The target was the PIN-family toxin component of a toxin-antitoxin system from Pseudomonadota: MKVFLDTNVWLSATVFAGLCEAILTECHQRDWLLTTQLVQVEAHEVLERKFPQLPQSRALFDDIWAEAKCVPDVGEPADDNDVRLVRAASLAGAGVFVTGDKRVLTWGRESDMQILSPRDAWVLLFTARVSG

The starting design was a 74-residue minibinder: MDILKYFYFMTDVENFGTEEDYEKALSNLSNTIAYLGYLLSTGKARNRLHPRFFKLAIDQYKYLKKELEERRAQ

Predicted structure:
């Protein structure tokens, strides 16, 4: 399985833990994570601006992100960042794009890639599944 | 543990700032501490990141609780 986590999922996991943390750690353990440098840039900007006093969040983001497979950003500089992330994930072969962004969720899918909320992604990927 | 029942989370991190936001984050972190503490103490923590997130959740809870108390004192 290949899973791409939107920047807001990475941030929620490393600042507030909880469900997004569970998704992040389960995907990481299975070596499923795809990402782009745009995720890194966006996450750093938010952490530096909103949470400069949380060095553990930044350090943990950096360590886990560095272990994900970084794929090319295929967008133009003027493109919507959400479009750039979804396009990159889809072209890299992600089966699932996880996001908390309600606007992006209305897109439903990109080609064969499902765009899912953290809750729906957890249900799909880690509950009531046949793994053998 | 029904992880979907006990976790309240926020994916709109960029707009974090209201007292309600702090209360939800603190509740989420408290539940994370309890959950990861359970996994670690019972030998069910299978991910090498579980101890790091447990420590992070404790530190974040303390930090955000202090900030909320400071806001309320103003």
């Amino acid at each position: 399985m290949k899973v791409f986590l939107d920047t807001n999922v990475w941030l929620s996991a490393t600042v507030f833990a909880g469900l997004c943390e569970a998704i992040l750690t389960e995907c990481h353990q299975r070596d499923w994570l795809l990402t782009t440098q745009l995720v890194q840039v966006e996450a750093h900007e938010v952490l530096e601006r909103k949470f400069p006093q949380l060095p553990q969040s930044r350090a943990l983001f950096d360590d886990i992100w560095a272990e994900a497979k970084c794929v090319p950003d295929v967008g133009e500089p003027a493109d919507d960042n959400d479009v750039r992330l979804v396009r990159a994930a889809s072209l890299a072969g992600a089966g699932v794009f996880v996001t908390g962004d309600k606007r992006v969720l209305t897109w439903g899918r990109e080609s064969d890639m499902q765009i899912l909320s953290p809750r729906d992604a957890w249900v799909l990927l880690f509950t009531a599944r046949v793994s053998g | 543990m029904d992880i979907l029942k006990y976790f309240y989370f926020m994916t709109d991190v960029e707009n974090f700032g209201t007292e309600e936001d702090y209360e939800k984050a603190l509740s989420n972190l408290s539940n994370t501490i309890a959950y990861l503490g359970y996994l670690l103490s019972t030998g069910k923590a299978r991910n090498r990141l579980h101890p790091r997130f447990f420590k992070l959740a404790i530190d974040q809870y303390k930090y955000l609780k202090k900030e909320l108390e400071e806001r309320r004192a103003q």

The site was largely helical, with a hydrophobic stretch around target Phe16 and Leu19 and charged residues including Arg49, Asp63 and Arg119. The binder met it with a long N-terminal loop, two helices and the loop connecting them. All structures and binding effects here were computed rather than measured, and may be mistaken. Each mutant was compared with its parent, the best design up to that point.

## Mutant 1: Met10

With histidine in place of Met10, predicted affinity was far lower than the parent's. In the N-terminal loop, methionine had rested against target Phe16 and made a backbone hydrogen bond to target Ser12. The mutant could not be placed reliably, perhaps because a rigid, polar ring was a poor substitute for a flexible hydrophobic chain. Met10 stayed.

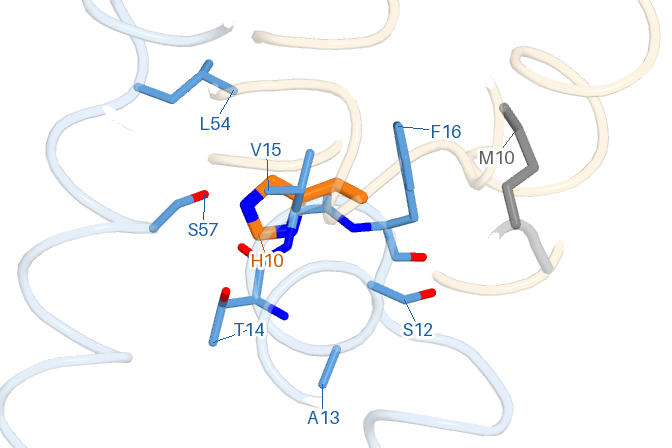
Histidine (orange) in place of Met10 (gray), overlaid on the parent's pose, with target residues including Ser12 and Phe16 in blue. These views use one predicted model apiece and draw its polar contacts as dashes; the description keeps to bonds found in a majority of the models.

## Mutant 2: Asn47

Serine in place of Asn47 shifted predicted binding favorably. From the connecting loop, asparagine had hydrogen-bonded to target Gln29 and the backbone of target Thr25, whereas the shorter serine only grazed them. Elsewhere, binder Phe9 gained packing against target Cys20 and Gly100, while binder Phe53 and Leu56 lost contact with target Thr25 and Gln56, respectively. The smaller residue may have let the binder settle differently. This mutant became the parent.

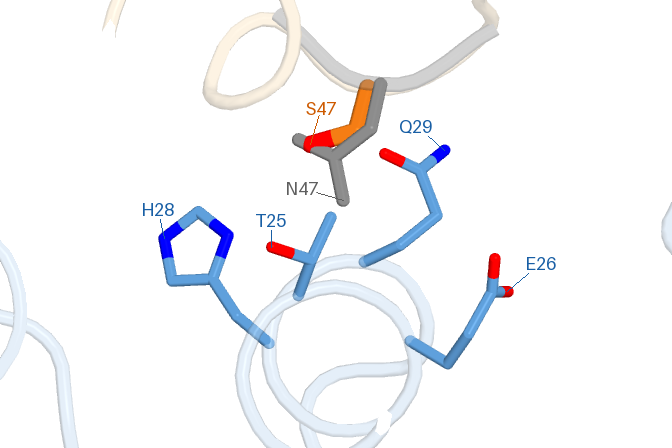
Serine in place of Asn47, beside target Thr25, Glu26, His28 and Gln29.

## Mutant 3: Gln60

Asparagine in place of Gln60 registered a rise in predicted affinity. Like glutamine, this second-helix residue touched target Leu54 and hydrogen-bonded to target Ser57 and the Val15 backbone, but it also bonded to target Gln56, which binder Asp59 ceased to do. Among other shifts, binder Leu56 reached target Thr14. The shorter amide probably fitted this polar spot better, and it was carried forward.

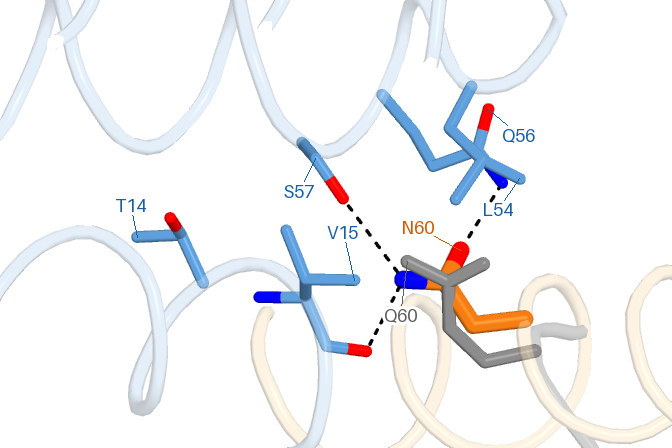
Asparagine in place of Gln60, with target Val15, Leu54, Gln56 and Ser57.

## Mutant 4: Leu64

Phenylalanine in place of Leu64 had essentially no effect on predicted binding. Leucine, in the second helix, had touched target Phe16, and the ring extended to target Val15, Phe51 and Leu54 as well. The wider hydrophobic contact brought no evident advantage, so leucine was retained.

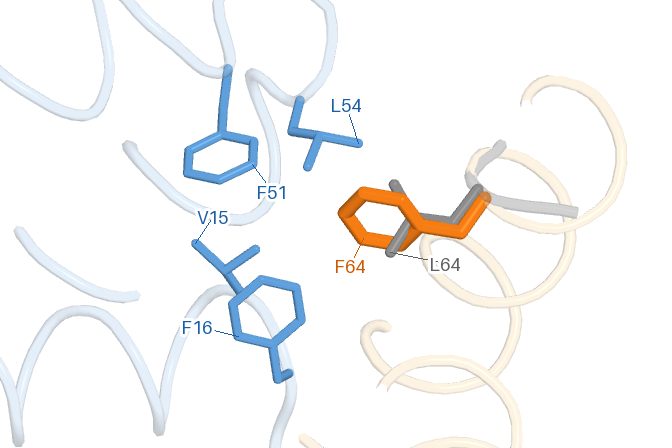
Phenylalanine in place of Leu64, among target Val15, Phe16, Phe51 and Leu54.

## Mutant 5: Arg46

In this binder, lysine in place of Arg46 did not appreciably alter modelled binding. Either side chain merely brushed target Gln29 from the connecting loop, so exchanging one positive residue for another presumably mattered little. The parent was unchanged.

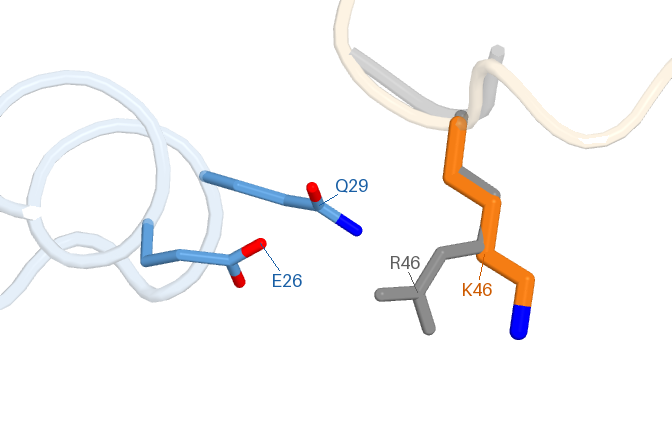
Lysine in place of Arg46, near target Glu26 and Gln29.

## Mutant 6: Ala25

The mutant with leucine in place of Ala25 had a much lower computed affinity than its parent. Alanine's methyl group, on the first helix, had sat directly against target Phe16. No dependable complex emerged with leucine, suggesting that there was too little room for a larger side chain. Alanine was kept.

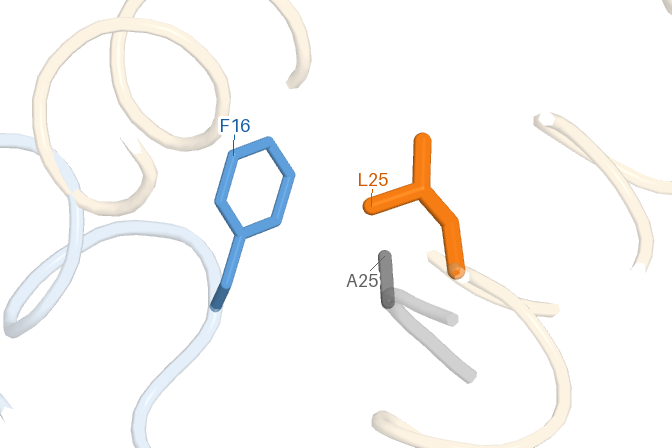
Leucine in place of Ala25, overlaid on the parent's pose beside target Phe16.

## Mutant 7: Arg52

Phenylalanine in place of Arg52, when introduced into the parent, left predicted binding about where it was. From the second helix, arginine had lain against target Leu60 and formed a salt bridge with target Asp63. The ring kept only the Leu60 contact, while binder Arg48 gained one with target His28. The salt bridge appeared dispensable, or its loss was offset, but the mutation was not adopted.

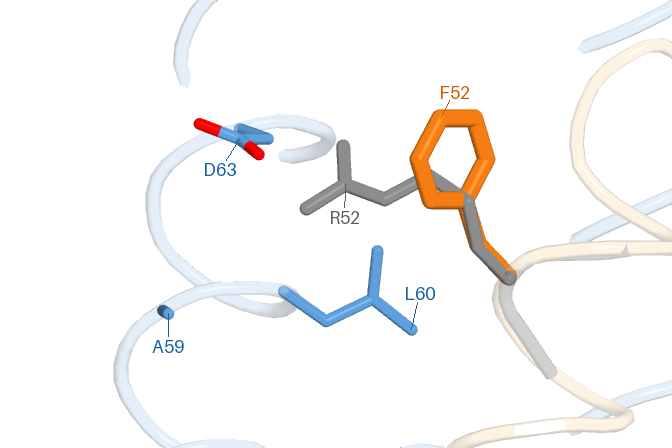
Phenylalanine in place of Arg52, with target Ala59, Leu60 and Asp63.

## Mutant 8: Phe9

For aspartate in place of Phe9, the affinity prediction moved up. In the N-terminal loop, phenylalanine had leaned on target Leu19 and Pro118. Aspartate gave up Leu19 but kept Pro118, adding a salt bridge to target Arg119 and a backbone hydrogen bond to target Ser12. Binder Phe7 also gained a backbone hydrogen bond to Arg119, and binder Ile3 met target Ala22. A negative charge plausibly suited the neighborhood of this arginine better than a ring did. Asp9 joined the parent.

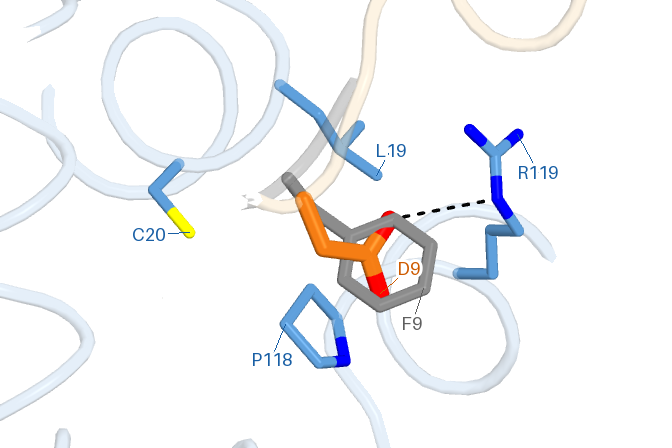
Aspartate in place of Phe9, with target Leu19, Cys20, Pro118 and Arg119.

## Mutant 9: Arg46

Lysine in place of Arg46, now tested alongside Asp9, made no real difference to predicted binding. Both residues again made only glancing contact with target Gln29, as befitted a position on the rim of the interface. Arginine remained.

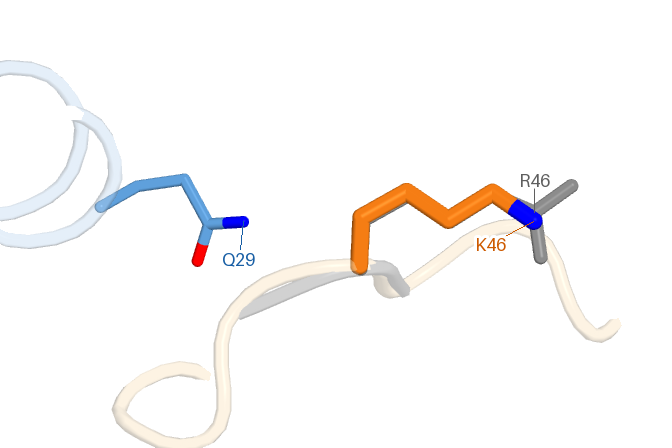
Lysine in place of Arg46, next to target Gln29.

## Mutant 10: Arg48

In this parent, lysine in place of Arg48 scarcely altered computed binding. It preserved the salt bridge from the connecting loop to target Glu67 and added packing against target His28, while binder Leu56 lost touch with target Ser57. Either positive side chain seemed adequate, and the parent kept arginine.

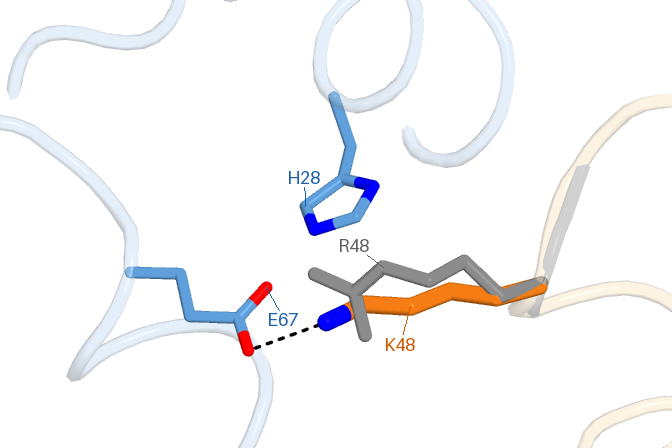
Lysine in place of Arg48, with target His28 and Glu67.

## Mutant 11: Tyr63

With valine in place of Tyr63, expected affinity fell far below the parent's. Tyrosine had extended from the second helix to cover target Gln53 and Leu54, and the mutant's position on the target was uncertain. Valine probably lacked the necessary reach, and its branching near the backbone may also have strained the helix. Tyr63 stayed.

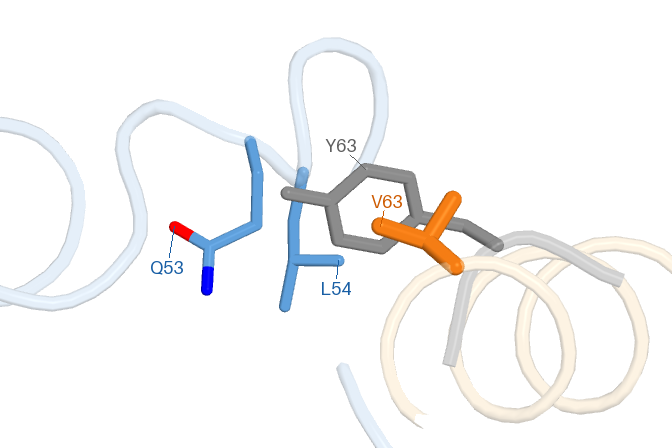
Valine in place of Tyr63, beside target Gln53 and Leu54.

## Mutant 12: Leu56

Putting tyrosine in place of Leu56 shifted predicted binding very unfavorably. This second-helix leucine had nestled among target Thr14, Gln56, Ser57 and Leu60. The mutant yielded no trustworthy bound arrangement, possibly because a long, rigid ring overfilled that space. It was set aside.

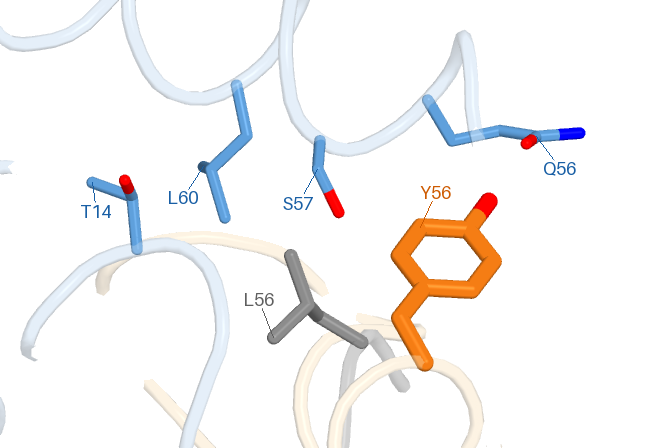
Tyrosine in place of Leu56, among target Thr14, Gln56, Ser57 and Leu60.

## Mutant 13: Lys65

Tyrosine in place of Lys65 registered a steep drop in predicted affinity. Lysine, in the second helix, had made no consistent contact with the target, yet the mutant could not be positioned with confidence. The contacts did not explain this result. Lysine was retained.

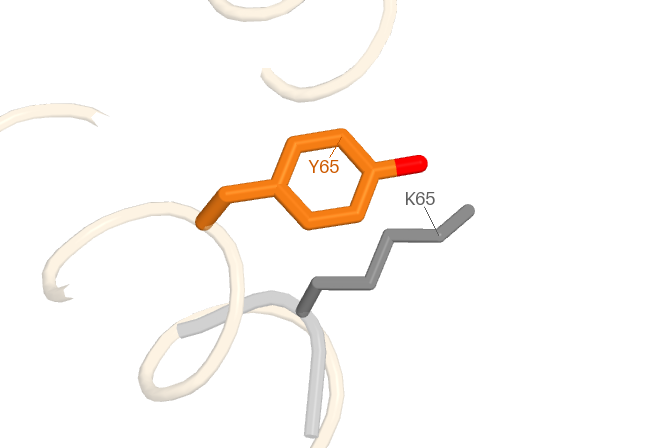
Tyrosine in place of Lys65, overlaid on the parent's pose, with no target residue near enough to draw.

## Mutant 14: Leu29

Phenylalanine in place of Leu29 had little effect on modelled binding. From the first helix, leucine had contacted target Phe16. The ring added target Val15 and Ala17, while binder Phe53 lost target Leu24. As at binder position 64, an aromatic residue seemed tolerated without being useful, and leucine stayed.

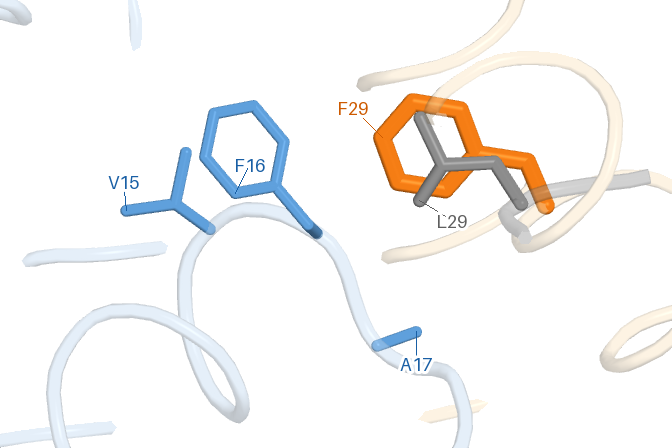
Phenylalanine in place of Leu29, with target Val15, Phe16 and Ala17.

## Mutant 15: Thr11

In this binder, glutamate in place of Thr11 did not noticeably change predicted binding. Threonine, in the N-terminal loop, had touched target Asn8 and Gly100, and glutamate also reached target Cys20 and Pro118. However, binder Asp9 lost its contacts with target Ser12 and Pro118, and binder Ile3 left target Ala22. The gains and losses may have cancelled. Thr11 was kept.

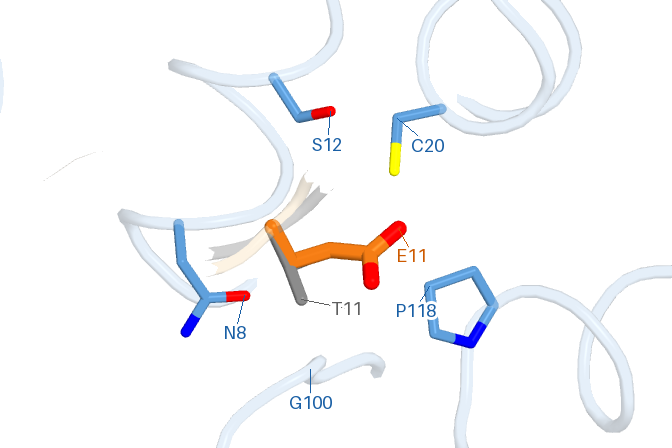
Glutamate in place of Thr11, with target Asn8, Ser12, Cys20, Gly100 and Pro118.

## Mutant 16: Binder Phe16

With isoleucine in place of the binder's Phe16, computed affinity was far lower than before. This loop phenylalanine had packed against the target's own Phe16 and Phe51 and made a backbone hydrogen bond to target Lys50. Isoleucine held no lasting contact. Binder Glu14 also lost its bond to Lys50, and binder Arg48 its salt bridge to target Glu67. The ring had probably anchored the loop in an aromatic cluster, and it remained in the parent.

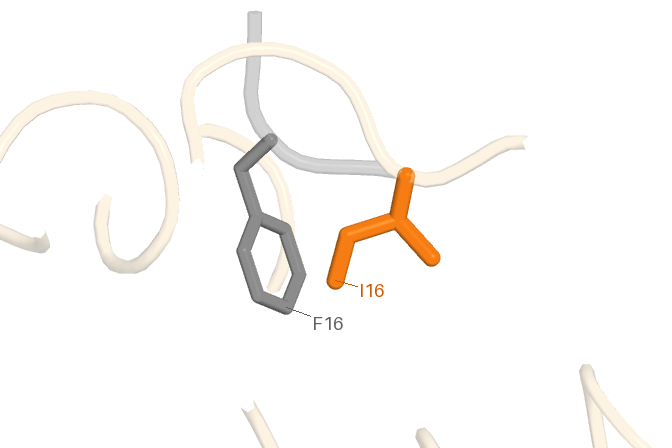
Isoleucine in place of binder Phe16, with the parent overlaid on the mutant's pose and no target residue near enough to draw.

## Mutant 17: Phe7

Valine in place of Phe7, when built into the parent, moved predicted binding sharply downward. Phenylalanine had lain over target Gly18 and Leu19, with a backbone hydrogen bond to target Arg119. No reliable complex was obtained for the mutant. Valine was perhaps too short to cover that surface and steady the N-terminal loop, and it was not carried forward.

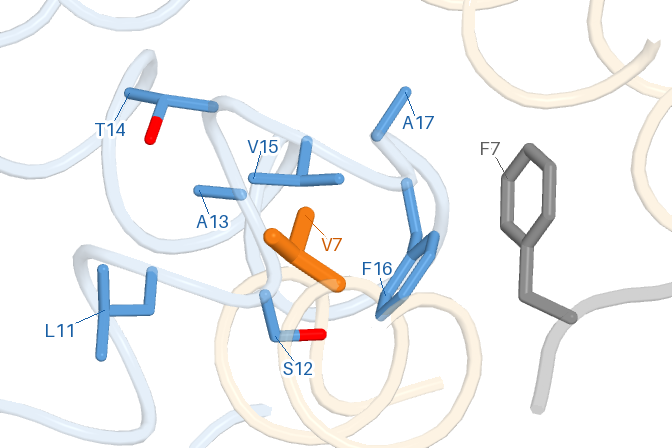
Valine in place of Phe7, overlaid on the parent's pose, with target residues Leu11 through Ala17.

## The resulting design

The best design was mutant 8, which combined serine in place of Asn47, asparagine in place of Gln60 and aspartate in place of Phe9. Its interface was modelled with confidence, and its predicted binding was far better than the starting design's.

Its sequence was: MDILKYFYDMTDVENFGTEEDYEKALSNLSNTIAYLGYLLSTGKARSRLHPRFFKLAIDNYKYLKKELEERRAQ

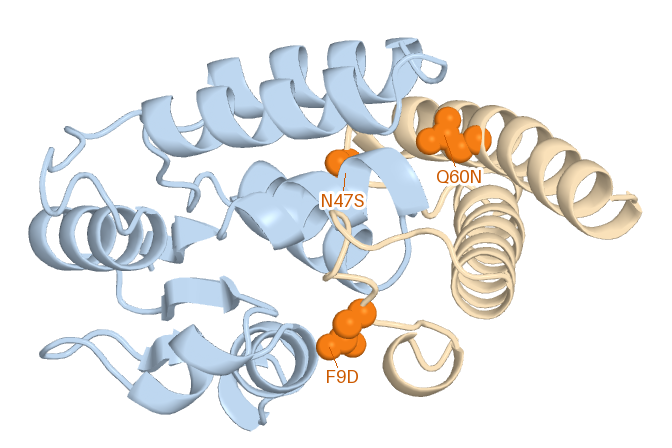
The whole final complex, with the target in pale blue, the binder in pale orange, and the side chains of binder Asp9, Ser47 and Asn60 as orange spheres.

## What the target wanted

The predictions favored hydrophobic side chains of well-matched size around target Phe16 and its neighbors. On the binder, these were aromatic rings at positions 7, 16 and 63, a flexible methionine at 10, a small alanine at 25 and a leucine at 56. These positions appeared to carry the interface, although each was tested with only one replacement. Binder positions 29 and 64 accepted either leucine or phenylalanine.

Among polar residues, the predictions preferred aspartate at binder position 9, beside target Arg119, and a short amide at 60, facing target Gln56 and Ser57. They also preferred a small serine at 47, despite its slight contact with the target. Binder positions 46 and 48 took either arginine or lysine, while 11 tolerated glutamate and 52 phenylalanine.

The changes to avoid, by these predictions, were added bulk at binder positions 25 and 56, histidine at 10, and smaller branched residues in place of the rings at 7, 16 and 63. Tyrosine at 65 was also strongly disfavored, even though the lysine it replaced lay outside the modelled interface.